Mutations in a minibinder designed against an Embleya primase/polymerase protein

The target was the DNA primase/polymerase bifunctional N-terminal domain-containing protein from Embleya.

Target sequence, possibly a single domain: MEDEQVTEWFAQVGTSPGVGGIVSQLHGPAVRVVSVGPLFDVVVVATDLGQEACSLLKAANDLGPVVGTELGRLSFLIAPRGRDRWTELVADSGLSAVAQARYLSAGTYLWLPTPVPPPAPWKPMAWWVEHPRMVDGAVRLTDGAHLCAAIGVAVHTLAASALPGSG

Starting binder sequence: MDEEDIKELSKALKKILGAKSVKAKVLSRDRLEGLERLEEVLERKEPPIIFKAPSGHVYVAKRVEEGLYIAVNANTATIYALEVEKE

A model of the two together, with the target as the first chain:
Amino acid sequence: MEDEQVTEWFAQVGTSPGVGGIVSQLHGPAVRVVSVGPLFDVVVVATDLGQEACSLLKAANDLGPVVGTELGRLSFLIAPRGRDRWTELVADSGLSAVAQARYLSAGTYLWLPTPVPPPAPWKPMAWWVEHPRMVDGAVRLTDGAHLCAAIGVAVHTLAASALPGSG
Amino acid sequence: MDEEDIKELSKALKKILGAKSVKAKVLSRDRLEGLERLEEVLERKEPPIIFKAPSGHVYVAKRVEEGLYIAVNANTATIYALEVEKE
């Protein structure tokens, strides 16, 4: 069950009147859709790299919320307005696996798990891999630079695990 | 329930676009296909049409070509084609 303060924090960006010319509420029994950009940006990472990055960031006490879906990708909620820095870090990394991560910013939307499980017959379409937590009046977010570095380490770790005799 | 929702979405779209008609057709009820389409629609920089239907379900729609919208029911992952005929 989600902390009510977290729910209220996400509600700030949970509705955007006039999108596409149709005013609507973004909430339903099994659905929460939020605007990306105002309070956080998002990086989408393939599950195997994302899970390793989660482990690294969690061990360092640097992990913010992470959303999973059945599509085999993880969405990291990160500090907003970091696209230019992300682009530089990806270029500097020289790693194609890091370049394949998708950066989402203002003008896009993210599907979030609902605050409570949806009632039957609806199935949850998204779930928290890492739950959001309130720290100092805001949801604590992953730092984009830390995430880029963690993905880079994860690429190396997974490649090393695939070598003969690595065990 | 989807039928009533789609009637209302079609009516709203017809009004906003100034269209002669909007006709709906189910393209897919496959969950993974629907989720992939929903992800695509939400991640693009162009604003989608987001519609909360009388059932409480949320539909996310985007124009894919002249006269054709794709809508996804974000609650059930059902994909619809919405064919728009101009005046």

All structures and mutational effects described here came from computational predictions, and none was measured.

The first round introduced I16L/L42K into the binder and was predicted to be severely damaging. Originally, I16 in helix 1 lay against target I22, while L42 in helix 2 rested on target Y109 and W111 and shared a backbone hydrogen bond with Y109. The variant could not be placed reliably. A charged lysine may have suited that aromatic surface poorly, but the mutations were not separated. The starting design remained the current lead.

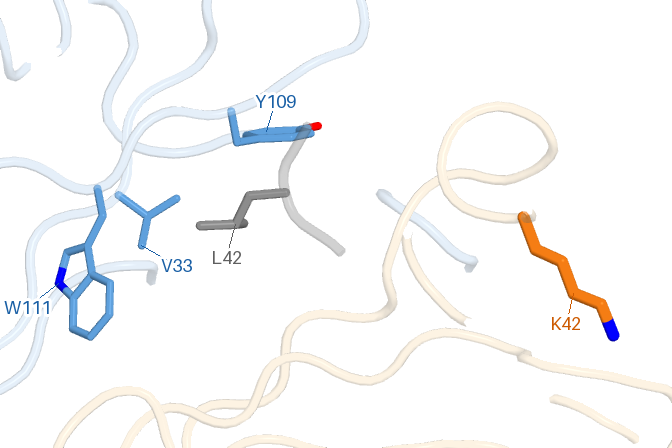
L42K, overlaid on the earlier pose near target V33, Y109 and W111, with the old side chain gray, the new one orange and target residues blue. Each close-up shows one of several predicted models, with close polar atoms joined by dashes; a bond that most other predictions lack is treated as absent in the text.

In round 2, E43D/I49F was predicted to be damaging. The shorter aspartate in helix 2 kept the salt bridge to target R102 but no longer reached L104. In strand 2, phenylalanine met target G20, whereas isoleucine had lain against I22. Either loss of nonpolar contact could have contributed.

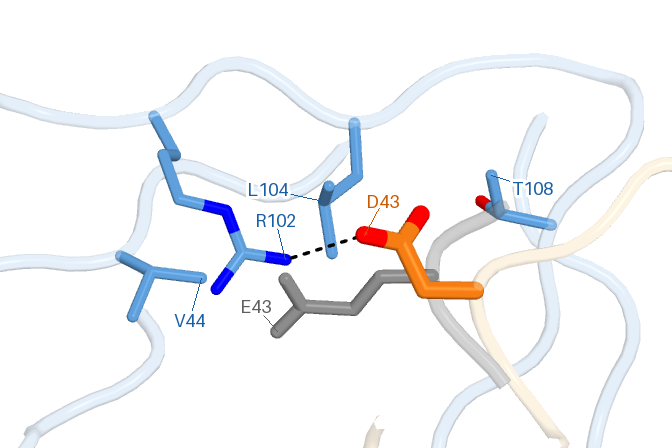
E43D beside target V44, R102, L104 and T108.

Round 3 combined R31P/K45D/A74L, a set predicted to be highly damaging. R31 in helix 2 had formed a salt bridge with target E70 and a hydrogen bond to the P124 backbone. In the binder's loops, K45 had bonded to the backbone of target A106, and A74 had grazed W111 and M125. No dependable complex emerged. Proline cannot reproduce arginine's interactions and may have strained the helix, although its share of the damage was unknown.

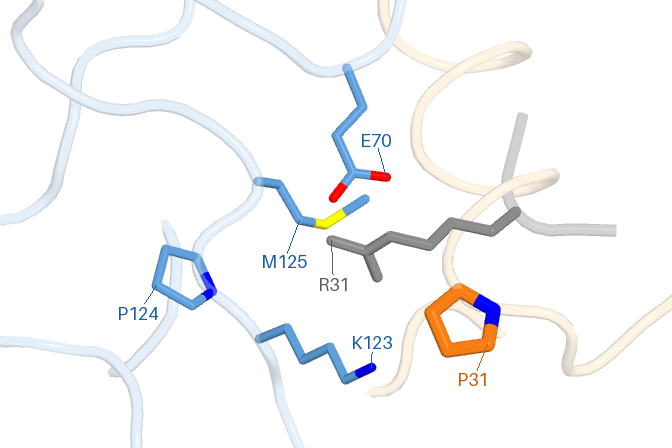
R31P with target E70, K123, P124 and M125.

For L42I/E43W, in round 4, the prediction was again severely damaging, and the binding arrangement was uncertain. Tryptophan removed the charge that had paired with target R102, while β-branched isoleucine may have fitted target Y109 and W111 less well than leucine.

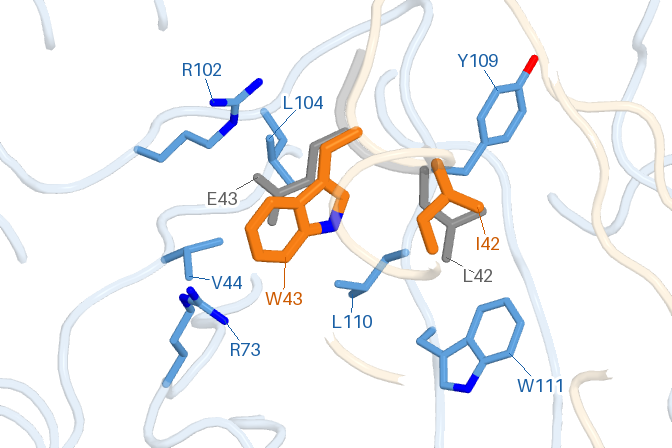
L42I/E43W among target R73, R102, L104, Y109 and W111.

Round 5 brought K45P/K52S, which was predicted to be advantageous and became the current lead. Proline gave up the loop's hydrogen bond to target A106 and only brushed G107, but it removed a positive charge near target R83. In strand 2, lysine's contact with target Q25 gave way to a faint one between serine and V23. Relief of repulsion was a plausible explanation, though neither mutation was tested alone.

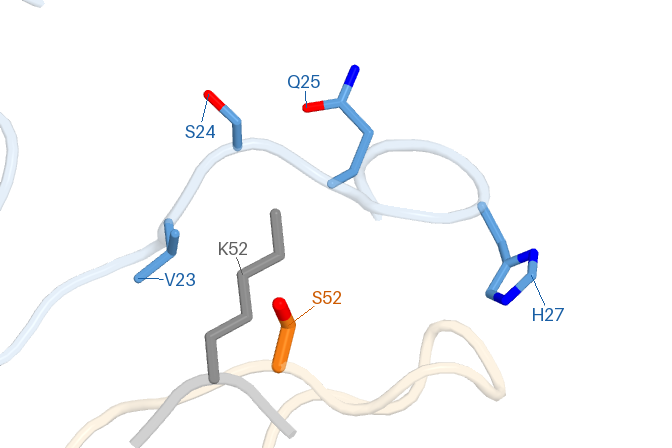
K52S near target V23, S24, Q25 and H27.

E43G/N75P, made on this new lead in round 6, was predicted to be damaging. Proline preserved the loop's contact with target W122. Glycine, however, lost the salt bridge to target R102 and most of the contact with L104, and binder E39 also lost its bridge to R102. The cost may therefore have arisen along helix 2.

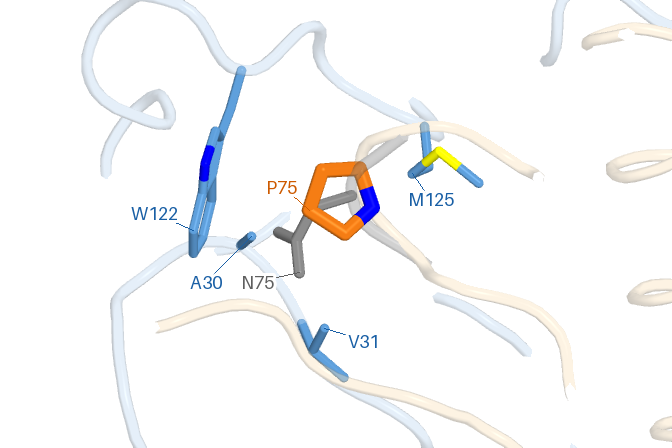
N75P beside target A30, V31, W122 and M125.

In round 7, L32R/P48V/A74G was predicted to be advantageous, and all three mutations were carried forward. Arginine in helix 2 settled against target L71, which leucine had only skimmed in the preceding lead. Valine, in the loop before strand 2, retained contact with target Y109 and added a backbone hydrogen bond to G21, perhaps helped by a freer backbone than proline allows. Glycine loosened the contact with target W111. The benefit could be assigned only to the set.

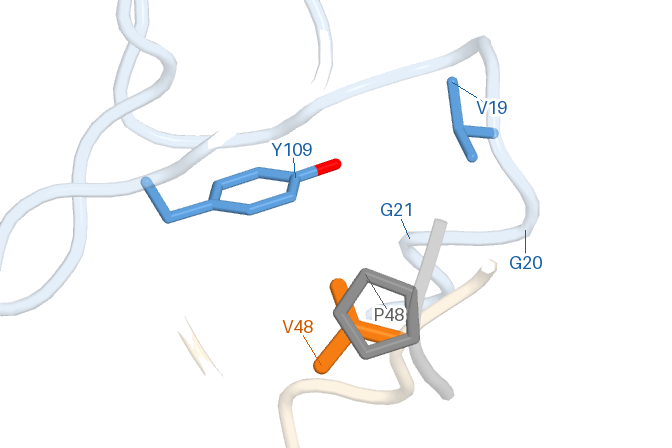
P48V with target V19, G20, G21 and Y109.

The eighth round, E36Q/R44I, was predicted to be damaging. Glutamine in helix 2 kept little of glutamate's contact with target L71, and isoleucine in the following loop lost arginine's marginal contact with target G107. These small changes did not clearly explain the result.

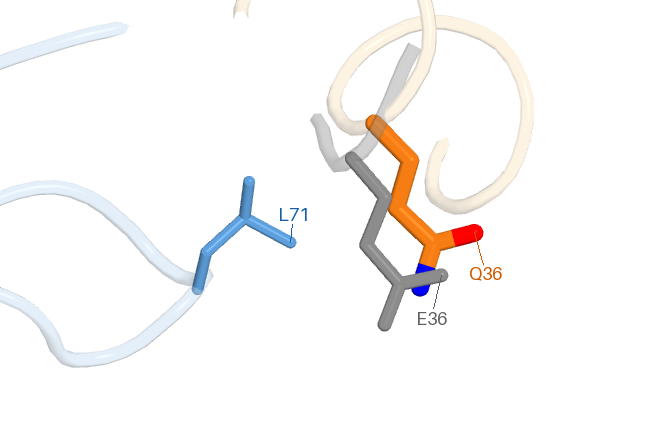
E36Q next to target L71.

R32D/L35M followed in round 9 and was predicted to be strongly damaging. Aspartate made no lasting contact where arginine had reached target L71. One helical turn along, methionine kept target L71 and M125 but lost E70, and binder R31 parted from target K123. An added acid near target E70 may have been unfavorable, although the pair left the cause unresolved.

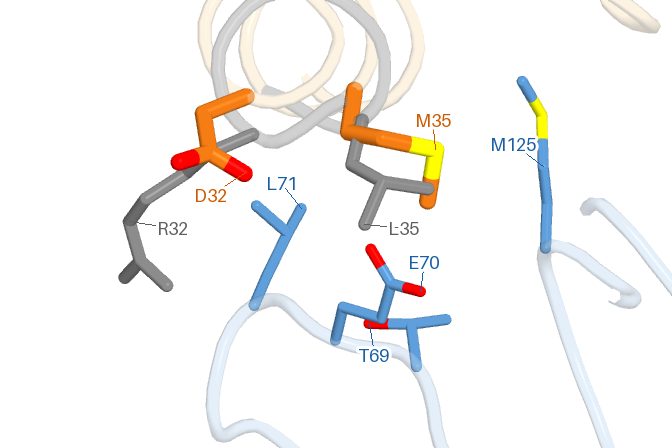
R32D/L35M facing target T69, E70, L71 and M125.

Round 10 tested L35E/E36A, also predicted to be severely damaging. L35 had nestled among target E70, L71 and M125, with E36 lying against L71. The variant had no trustworthy placement, but a carboxylate would presumably be unwelcome between nonpolar side chains and another acid.

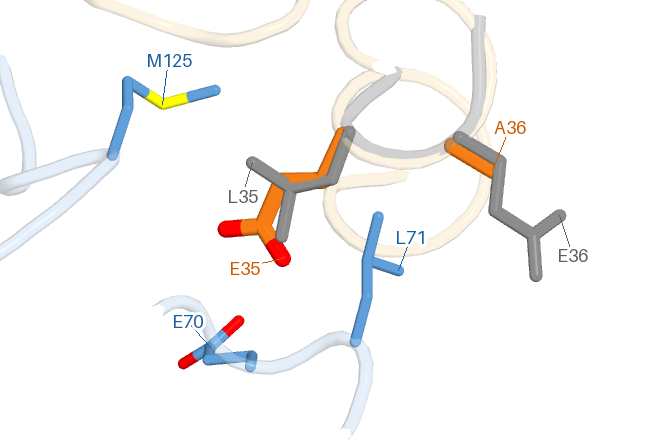
L35E/E36A, overlaid on the earlier pose, with target E70, L71 and M125.

In round 11, the prediction for E39D/P47F/I50F was damaging. E39 in helix 2 had bridged to target R73 and R102 and touched L71, whereas the shorter aspartate held only R73. The phenylalanines at loop position 47 and strand position 50 gained backbone hydrogen bonds to target V19 and I22, respectively, but binder V48 lost its contact with target Y109. The new contacts apparently failed to offset the losses.

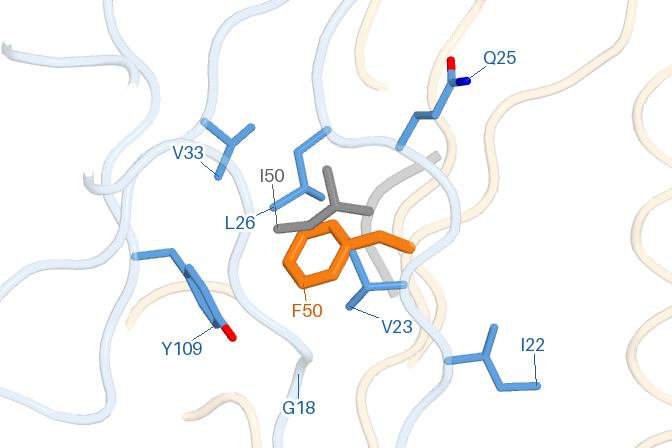
I50F among target I22, V23, L26, V33 and Y109.

Round 12 introduced K11E/K86P, which was predicted to be advantageous and gave the next lead. Neither position, in helix 1 and the terminal loop respectively, engaged the target consistently before or after. Elsewhere, binder I16 gained contact with target S24 and P45 with target T108, while I50 added a backbone hydrogen bond to target S24 and lost contact with V33. The effect seemed indirect, and its mechanism was unclear.

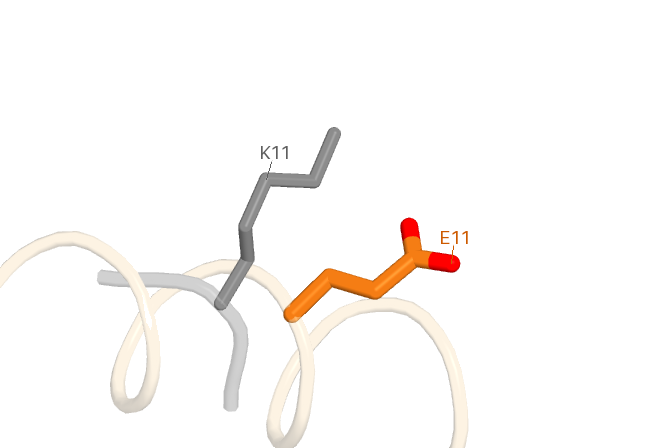
K11E, with no target residue near enough to be drawn.

I16H/E43K/S52N, in round 13, was predicted to be highly damaging. In the current lead, I16 lay against target I22 and S24, E43 paired with target R102, and S52 by now contacted target L26 and H27, bonding to the H27 backbone. No reliable complex was obtained. Lysine may have repelled R102, but the other mutations could also have mattered.

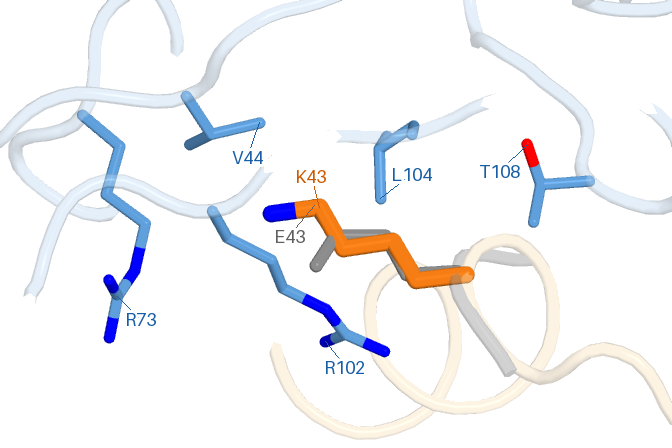
E43K near target R73, R102, L104 and T108.

In round 14, R32Q/I50Y was predicted to be strongly damaging. Glutamine lost arginine's hydrogen bond to the backbone of target E70 and scarcely reached L71. Tyrosine met target V31 and V33 instead of L26 and Y109, and the backbone bonds to I22 and S24 disappeared. Both the helical contact and the strand pairing thus appeared to suffer.

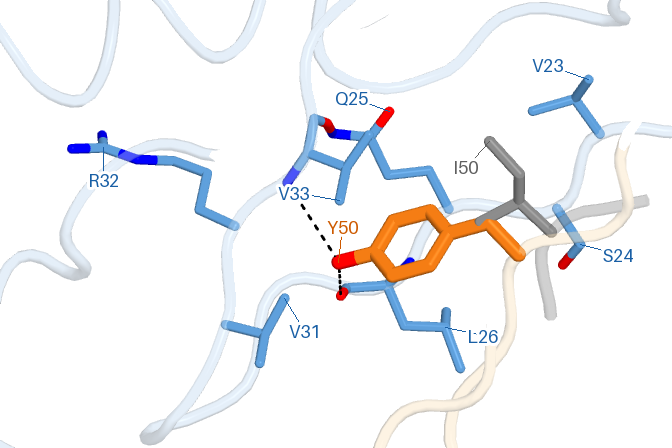
I50Y with target V23, S24, L26, V31 and V33.

Round 15 tested L35M/E43Q/H57F, which was predicted to be tolerated, with essentially no change, so the current lead stayed. Methionine maintained contact with target E70, L71 and M125. Glutamine still lay against target L104 and replaced the salt bridge to R102 with a hydrogen bond, suggesting that reach and polarity mattered more than negative charge. In strand 3, phenylalanine took over histidine's contact with target W122, although binder N75 lost its own.

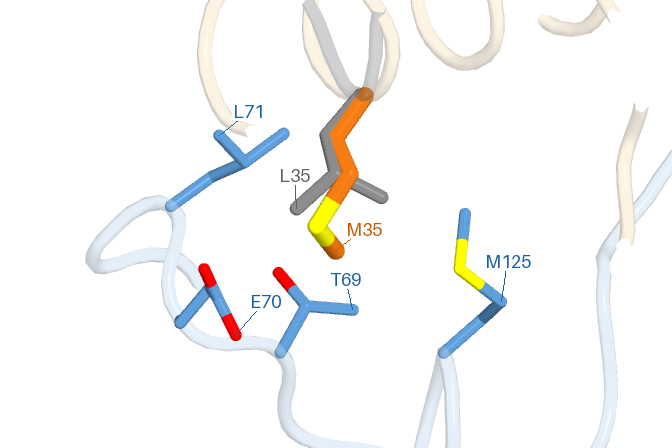
L35M beside target T69, E70, L71 and M125.

The best design overall was therefore the lead from round 12, carrying K11E/L32R/K45P/P48V/K52S/A74G/K86P. Together these mutations were predicted to be highly advantageous relative to the start, and the interface was modelled with confidence.

Final binder sequence: MDEEDIKELSEALKKILGAKSVKAKVLSRDRREGLERLEEVLERPEPVIIFSAPSGHVYVAKRVEEGLYIAVNGNTATIYALEVEPE

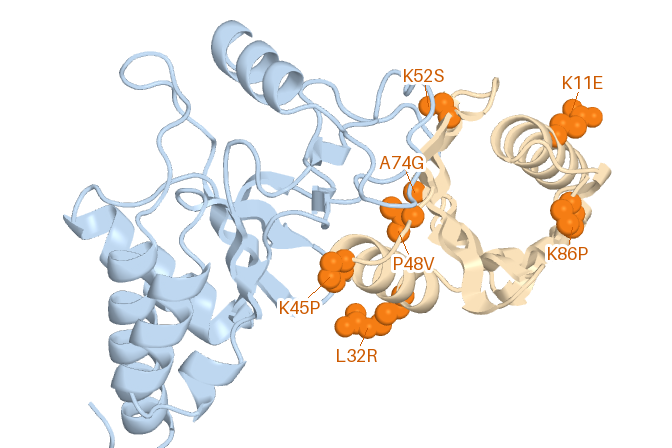
The final complex, with the target pale blue, the binder pale orange and side chains that differ from the start as orange spheres.

Taken together, the predictions favored a binder that gripped this target through helix 2 and strand 2. On the helix, they favored nonpolar side chains at 35, 38 and 42, facing target L71, M125, W111 and Y109; leucine served at each, and methionine was accommodated at 35 in one combination. Arginines at 31 and 32 suited the region around target E70. Facing target R73 and R102, the preferred side chains were long and polar: glutamate at 39, and glutamate or glutamine at 43.

Along the strand and its preceding loop, the favored design paired the backbones of V48 and I50 with target I22 and S24. Binder I16 and I49 covered target I22, a small serine at 52 met target H27, an uncharged proline occupied 45, and a ring at 57 lay against target W122. The predictions disfavored designs with charges at 35 or 42, proline at 31, an acid at 32, shortened side chains at 39 or 43, lysine or tryptophan at 43, or an aromatic residue at 50. Because every round changed several residues, these positional preferences remained inferences.